Q: What is the target?

A: A TPR domain-containing protein from Enterobacteriaceae, possibly just one domain of it.

Q: Here is its sequence: VFLCVGSYLLSPKWQAVRAEYQRQRDPLHQFASQQTPEAQLQALQDKIRANPQNSEQWALLGEYYLWQNDYSNSLLAYRQALQLRGENAELYAALATVLYYQASQHMTAQTRAMIDKALALDSNEITALMLLASDAFMQANYAQAIELRQKVM

And here is the starting minibinder: SFRSLLPGLSRKERSVVLTARFFINPPPGSGEPYAEFVIFFFEEKVKKILEAADDDDDDDDSALRLRSVLSRVKKLIREAARR

Predicted complex (target, then binder):
Amino acid sequence: VFLCVGSYLLSPKWQAVRAEYQRQRDPLHQFASQQTPEAQLQALQDKIRANPQNSEQWALLGEYYLWQNDYSNSLLAYRQALQLRGENAELYAALATVLYYQASQHMTAQTRAMIDKALALDSNEITALMLLASDAFMQANYAQAIELRQKVM
Amino acid sequence: SFRSLLPGLSRKERSVVLTARFFINPPPGSGEPYAEFVIFFFEEKVKKILEAADDDDDDDDSALRLRSVLSRVKKLIREAARR
Repeated sequence: VFLCVGSYLLSPKWQAVRAEYQRQRDPLHQFASQQTPEAQLQALQDKIRANPQNSEQWALLGEYYLWQNDYSNSLLAYRQALQLRGENAELYAALATVLYYQASQHMTAQTRAMIDKALALDSNEITALMLLASDAFMQANYAQAIELRQKVM
Repeated sequence: SFRSLLPGLSRKERSVVLTARFFINPPPGSGEPYAEFVIFFFEEKVKKILEAADDDDDDDDSALRLRSVLSRVKKLIREAARR
């Protein structure tokens, strides 16, 4: 009985009313939506729910998760963007970037496969070339890094 | 800091900053050669973005902002190489 009364007072409806009241009293209320990661995520999710076929919004969600170092969710979002858009050099390069840093800057076969796909679609995809050059520097293979620079020239 | 560059950026500008975050820290012992090498690729990345937008004269302010972002990224990369 007492728990039932408490449940009505703590129901999602009443908690939503209290949250909105307290939000309006925050003097920084008008600045909030662009300043917090949680607000950015909510806005991205709302746009995706409104149009889940928009590849661009899924790519933006991938970027969001990458900024948070959430590589697993970043990969899921970027892969959804790729499925919607089809073969795309920039998306393959984005996937390679996430995989490379998820592996602590190690050039795994999975990472290299994504780089190879990006470069097959655009031989001058800059981000894919930057990953190869950065890895060459990690291995002190400066001849390879110079060769990659010359390809862009 | 890279987060100070994020407010008000277009998708293309944000792509440059995001890429910079992940390429800024040099491998041990590589210092300034790494920084100048990476800066070369960022200059090429910005050049390609600007060339792709060349058909839209209404984006002159966007081009100036992107070049400003590039200048700040280059400064951060050089600073990181000196640590």

What is the site like?

A: It is mostly helical. The binder's second helix lies across the target's Leu66, Trp67, Tyr101 and Met130, and its third runs along the target's Ile126, Phe137, Arg149 and Val152. All structures and binding effects here are computed estimates, which only experiments could confirm.

Q: Is Arg14→Gln/Lys48→Arg favourable or unfavourable for binding?

A: Neither; it is predicted to be neutral. Gln14, in the second helix, gives up a salt bridge to target Glu63. Arg48, in the third, keeps a hydrogen bond to the backbone of target Asn124 and also reaches Ile126. The starting design remains the current lead.

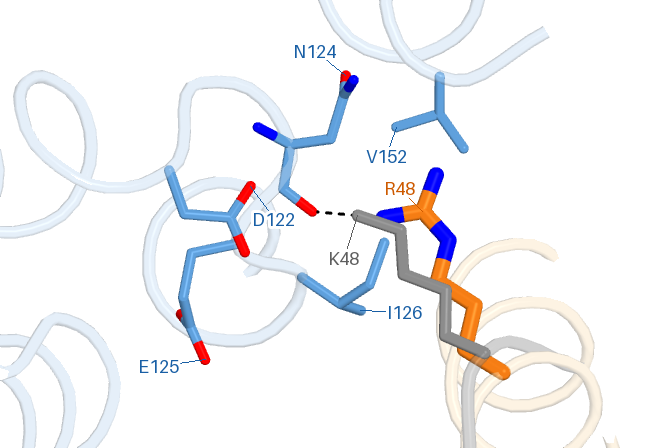
Lys48→Arg near target Asp122, Asn124 and Ile126, with the old side chain gray, the new one orange and the target's residues blue. Each close-up shows one of several predicted models, with close polar atoms joined by dashes; the description keeps to bonds found in a majority of the models.

Q: Does Arg14→Gln/Pro33→Lys improve recognition of the target?

A: No, predicted recognition is unaffected, so neither change stays. Position 33, in the third helix, only grazes target Phe137 either way. The bridge to target Glu63 again goes without apparent cost, suggesting it matters little.

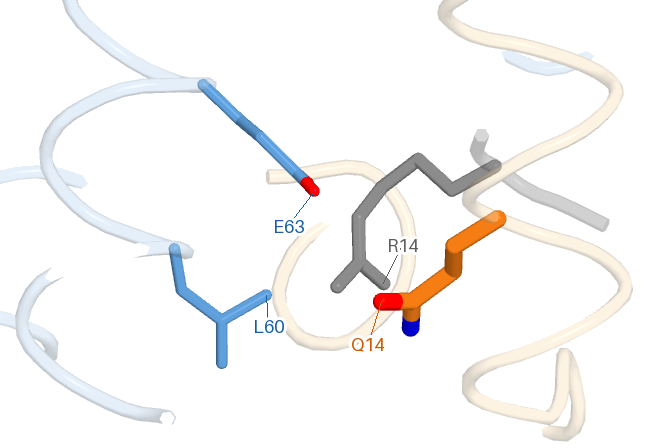
Arg14→Gln with target Leu60 and Glu63.

Q: Would I regret ordering Phe23→Trp/Phe40→His?

A: Probably; predicted binding gets worse. Trp23 meets the same target residues as phenylalanine: Met130, Leu131 and Ser134. The smaller, more polar His40 keeps target Arg149 but loses Val152 and Met153. That lost hydrophobic cover may be the cost, though the bulkier Trp23 could contribute.

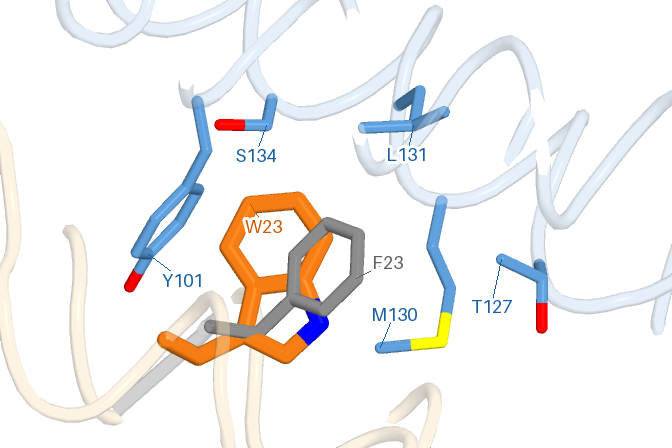
Phe23→Trp with target Met130, Leu131 and Ser134.

Q: Would swapping the current lead for Phe22→Met/Glu44→Lys improve our hit?

A: Yes, it is a predicted improvement and becomes the current lead. Flexible Met22 keeps the contacts with target Leu66 and Tyr101, including a backbone hydrogen bond, and adds Thr97. Position 44 lies against target Val152 with either charge. A closer fit at 22 is plausible, but neither change is tested alone. Binder Arg14 also loses its salt bridge.

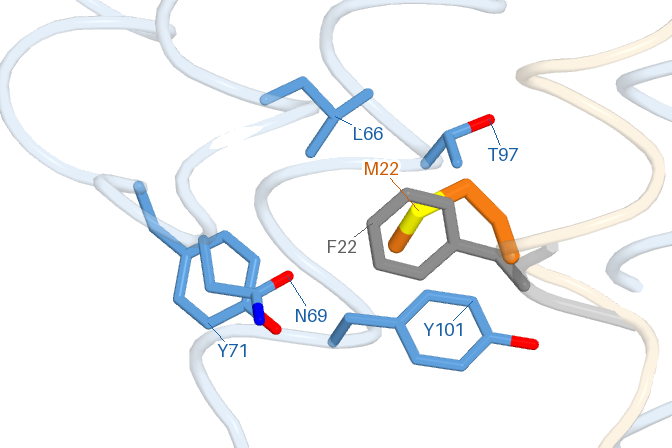
Phe22→Met with target Leu66, Thr97 and Tyr101.

Q: Would Arg11→Glu/Tyr34→Ala make the binder better?

A: Probably not; it looks worse in the prediction. Arg11 pairs with target Glu56 and touches Leu60, whereas Glu11 brings like charges together. Ala34 still meets target Phe137, but without an aromatic ring. Either could explain why the binder shifts and its Leu6 and Val17 leave target Trp67.

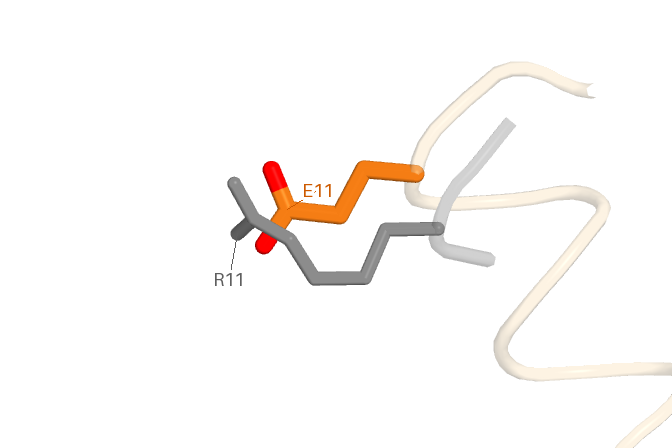
Arg11→Glu, with the old binder laid onto the new pose and no target residue close enough to draw.

Q: What is the effect of Leu18→Met/Tyr34→Asp?

A: Negative, as modelled. Met18 keeps leucine's target partners, Glu63, Leu66 and Trp67, while Asp34 puts a charge beside the target's nonpolar Phe137. The binder moves, and its Met22 leaves target Leu66. Both mutants lacking Tyr34 fare worse, hinting that its ring is useful.

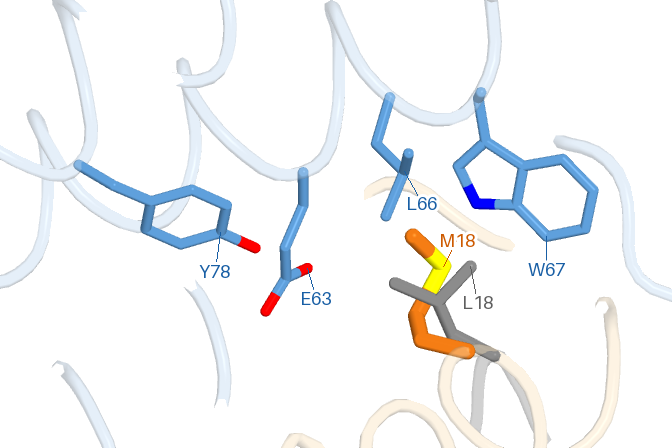
Leu18→Met with target Glu63, Leu66 and Trp67.

Q: On the current lead, is Arg14→Gln/Lys48→Arg favourable or unfavourable?

A: Unfavourable, by prediction. Arg14 now has only a glancing contact with target Leu60 to lose. Lys48, however, now bridges to target Asp122 and bonds to Asn124; Arg48 loses both, touching only Ile126 in a shifted pose. The same changes can evidently fare differently on another background.

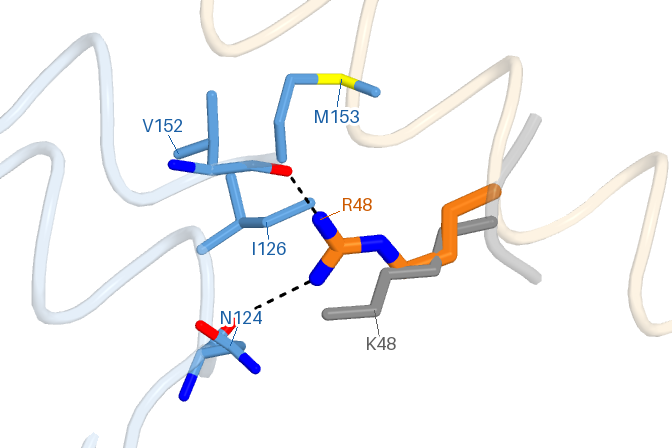
Lys48→Arg near target Asn124 and Ile126, with the old binder laid onto the new pose.

Q: Does Arg11→Pro/Thr19→Phe improve recognition?

A: Yes, predicted recognition improves greatly, and this becomes the current lead. Thr19 touches only target Met130, while Phe19 covers Thr127 too, plausibly burying more surface. Binder Tyr34 also gains target Met130 and Ser134. Pro11 gives up the bridge to target Glu56, which therefore seems dispensable, although the credit cannot be divided between the changes.

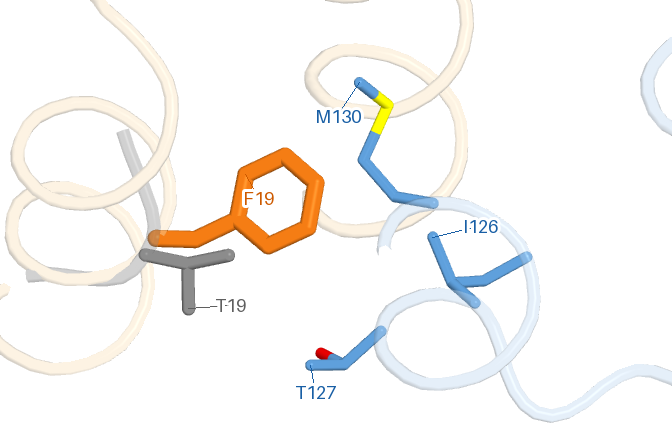
Thr19→Phe with target Ile126, Thr127 and Met130.

Q: Is Phe37→Leu/Lys45→Tyr something I'd regret ordering?

A: Probably; predicted binding gets far worse. In the third helix, the shorter Leu37 keeps target Phe137 and Arg149 but trades Ala145 and Ile146 for Ala133. Tyr45 stays against target Ile126 but loses lysine's hydrogen bond to Thr127, and the binder repositions.

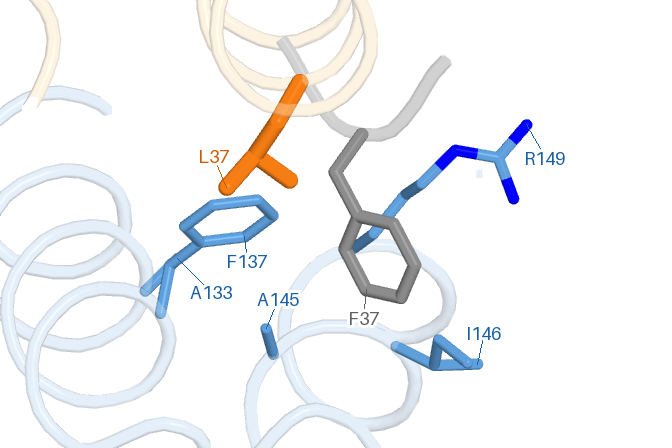
Phe37→Leu with target Ala133, Phe137, Ala145, Ile146 and Arg149.

Q: Would replacing the current lead with Arg3→Ala/Lys45→Tyr improve our hit?

A: No, that is a large predicted setback. In the first helix, Arg3 rests against target Trp67, which alanine only brushes. Tyr45 gains target Val152 but again lacks the bond to Thr127, and the pose moves.

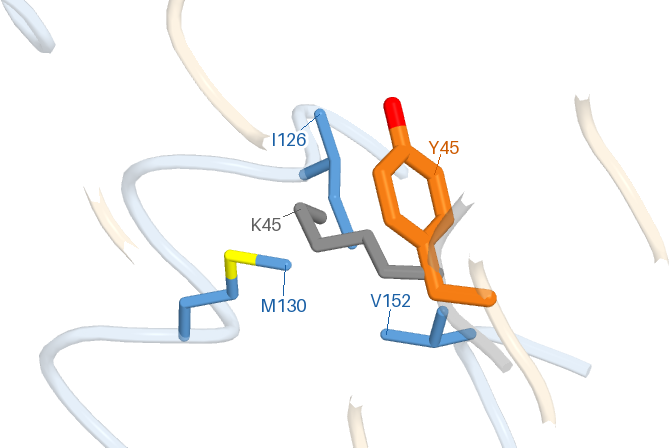
Lys45→Tyr near target Ile126, Met130 and Val152, with the old binder laid onto the new pose.

Q: Would Phe37→Leu/Lys48→Arg make it better?

A: Probably not; the prediction is worse. Arg48 preserves the bridge to target Asp122 this time and adds a bond to Asn124. Leu37 again misses target Ala145 and Ile146, so poorer filling of that patch is the likelier cause.

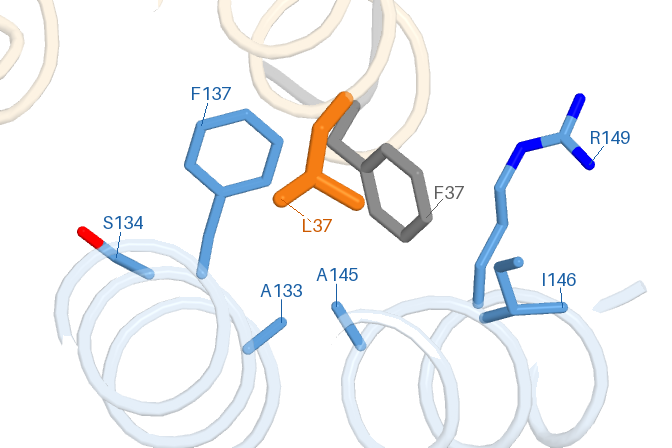
Phe37→Leu with target Phe137, Ala145 and Ile146.

Q: What does Pro33→Ala/Lys45→Tyr do to binding?

A: The predicted effect is negative, and strongly so. Position 33 remains marginal to target Phe137, while Tyr45 once more forfeits the bond to target Thr127. Its recurrence in much weaker predictions, with different partner changes, points to a need for slender, hydrogen-bonding lysine here.

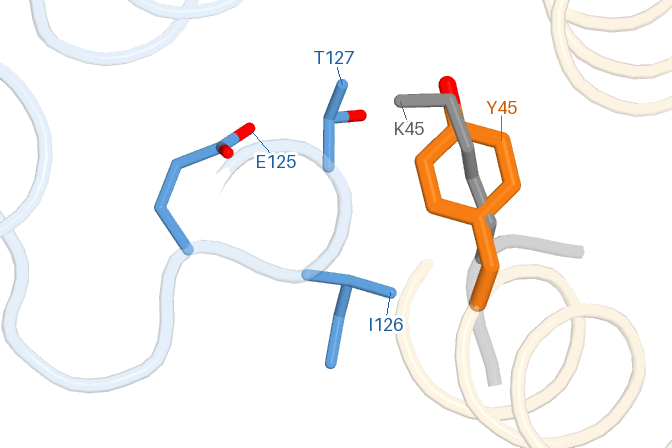
Lys45→Tyr with target Glu125, Ile126 and Thr127.

Q: Is Phe19→Met/Lys44→Ala favourable or unfavourable?

A: It is computed to be unfavourable. Met19 still reaches target Thr127 and Met130, but without a broad ring. Ala44 keeps target Val152 and loses Ile126, which lysine's long chain touches in the current lead. Either reduction might underlie the shift that takes binder Leu18 and Met22 off target Leu66.

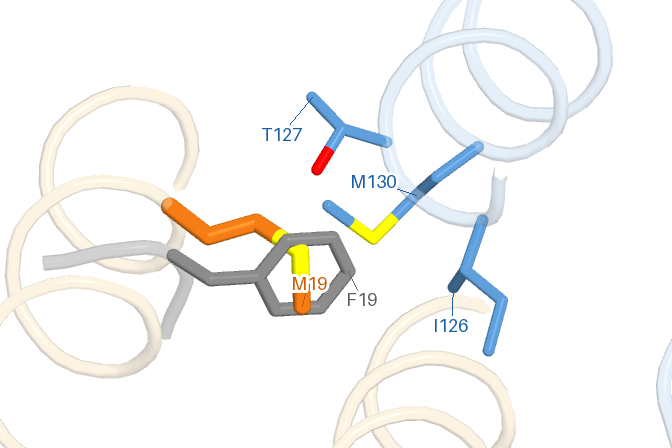
Phe19→Met with target Ile126, Thr127 and Met130.

Q: Does Arg21→Lys/Phe40→Tyr confer better recognition?

A: No, predicted recognition is about the same, and the current lead stays. Lys21 still lies along target Trp67 and bonds to Asn69, while its bond to the target backbone moves from Trp67 to Leu66. Tyr40 keeps target Arg149 and Val152, losing Met153. Both changes preserve most of the original chemistry.

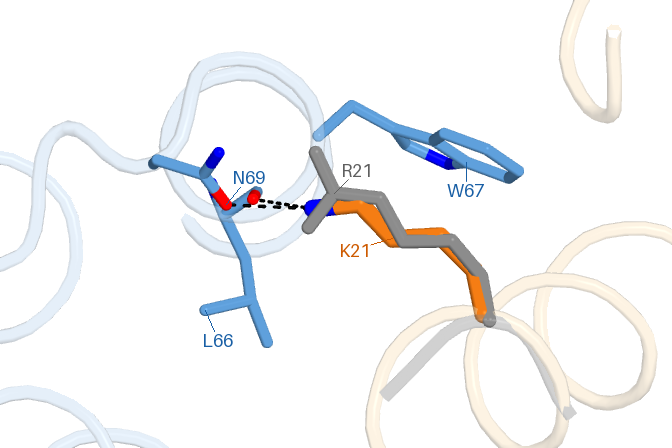
Arg21→Lys with target Leu66, Trp67 and Asn69.

Q: Would I regret ordering Arg21→His/Phe23→Leu?

A: Probably; modelled binding is much worse. The shorter His21 touches target Leu66, Trp67 and Tyr101 but makes neither of arginine's hydrogen bonds. Leu23 keeps target Met130 and loses Leu131 and Ser134. Both losses in the second helix may matter, and the binder settles differently.

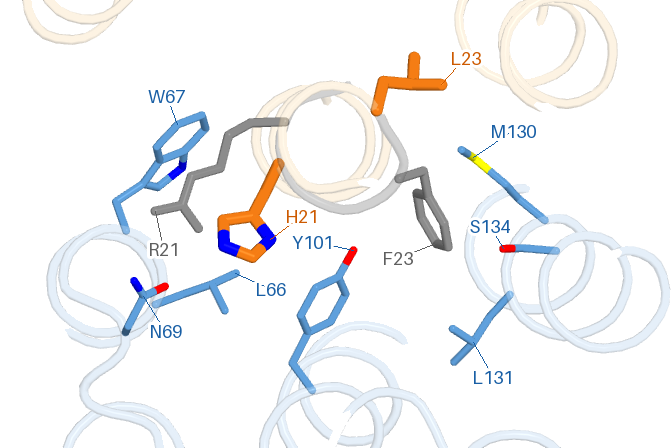
Arg21→His/Phe23→Leu with target Trp67, Asn69, Met130, Leu131 and Ser134.

Q: Would switching to Phe19→Lys/Arg21→Lys improve our hit?

A: No, the prediction is a major setback. Lys19 abandons target Thr127 and Met130 for a salt bridge with Glu63. Lys21 keeps its bond to target Asn69 but has none to the backbone. Since Lys21 is tolerated alongside Tyr40, the likelier problem is that an ion pair cannot replace Phe19's nonpolar contact.

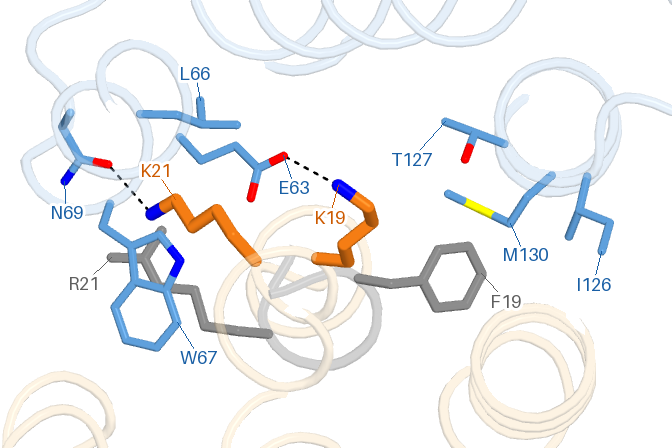
Phe19→Lys/Arg21→Lys with target Glu63, Trp67, Asn69, Thr127 and Met130.

Q: Would Phe23→Gln/Phe41→Val make the binder better?

A: Probably not; it is predicted to be far worse, and the model cannot place the binder reliably. In the current lead, Phe23 covers target Met130, Leu131 and Ser134, and Phe41 covers Ile126, Leu129 and Met130. A polar amide and a small side chain presumably strip this hydrophobic centre, but there are no dependable new contacts to confirm it.

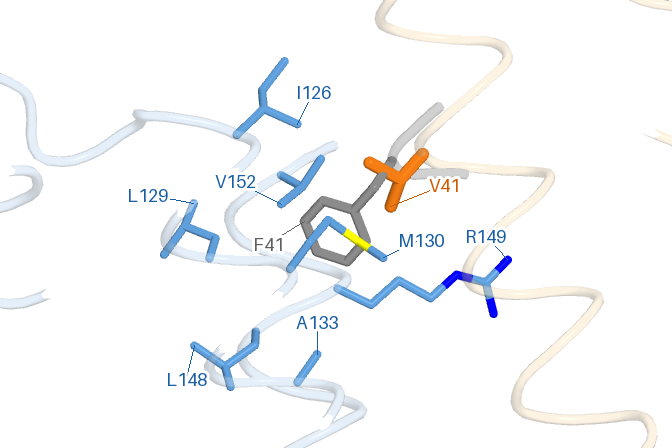
Phe41→Val with target Ile126, Leu129 and Met130.

Q: And the effect of Phe40→Tyr/Lys48→Ile?

A: Negative, with a large predicted loss. Tyr40 drops target Met153, as it does in the neutral mutant with Lys21. Ile48 keeps target Ile126 but cannot pair with Asp122, so the missing charge is the stronger suspect.

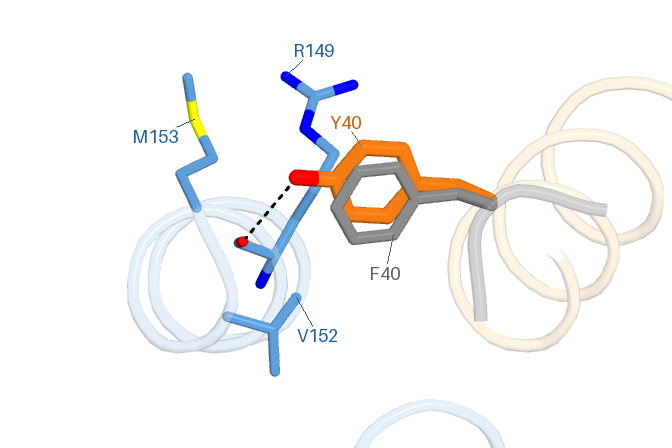
Phe40→Tyr with target Arg149, Val152 and Met153.

Q: Which design comes out best overall?

A: The one carrying Arg11→Pro/Thr19→Phe/Phe22→Met/Glu44→Lys. It is predicted to bind far better than the start, with a confidently modelled interface.

Its sequence is: SFRSLLPGLSPKERSVVLFARMFINPPPGSGEPYAEFVIFFFEKKVKKILEAADDDDDDDDSALRLRSVLSRVKKLIREAARR

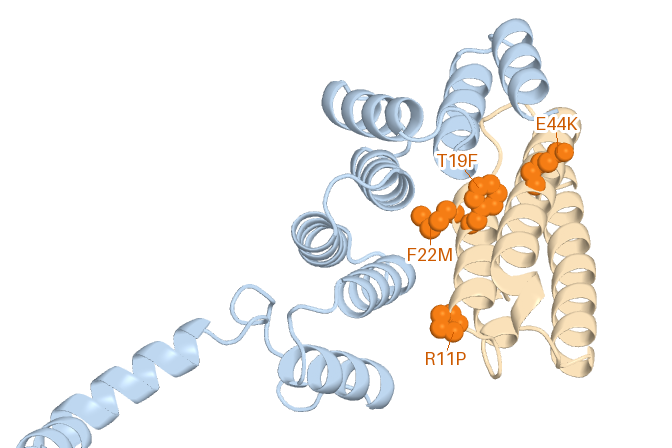
The final complex, with the target pale blue, the binder pale orange and side chains that differ from the start as orange spheres.

Q: So what does this target want from a binder?

A: The predictions favour broad nonpolar coverage: binder Phe19, Phe23 and Phe41 around target Met130, binder Tyr34 and Phe37 beside target Phe137, and phenylalanine, or perhaps tyrosine, at 40 against target Val152. Binder Leu18 and Met22 cover the patch around target Leu66.

They also favour long, basic side chains at the margins: arginine or possibly lysine at 21 for target Trp67 and Asn69, Lys44 along target Ile126, Lys45 bonding to target Thr127, and Lys48 pairing with target Asp122. Salt bridges from binder positions 11 and 14 look dispensable, and position 33 seems to contribute little.

With the caution that changes come in pairs, the predictions argue against shrinking the central aromatics or making them polar, and against glutamate at 11, histidine at 21 or 40, tyrosine at 45 and loss of the positive charge at 48.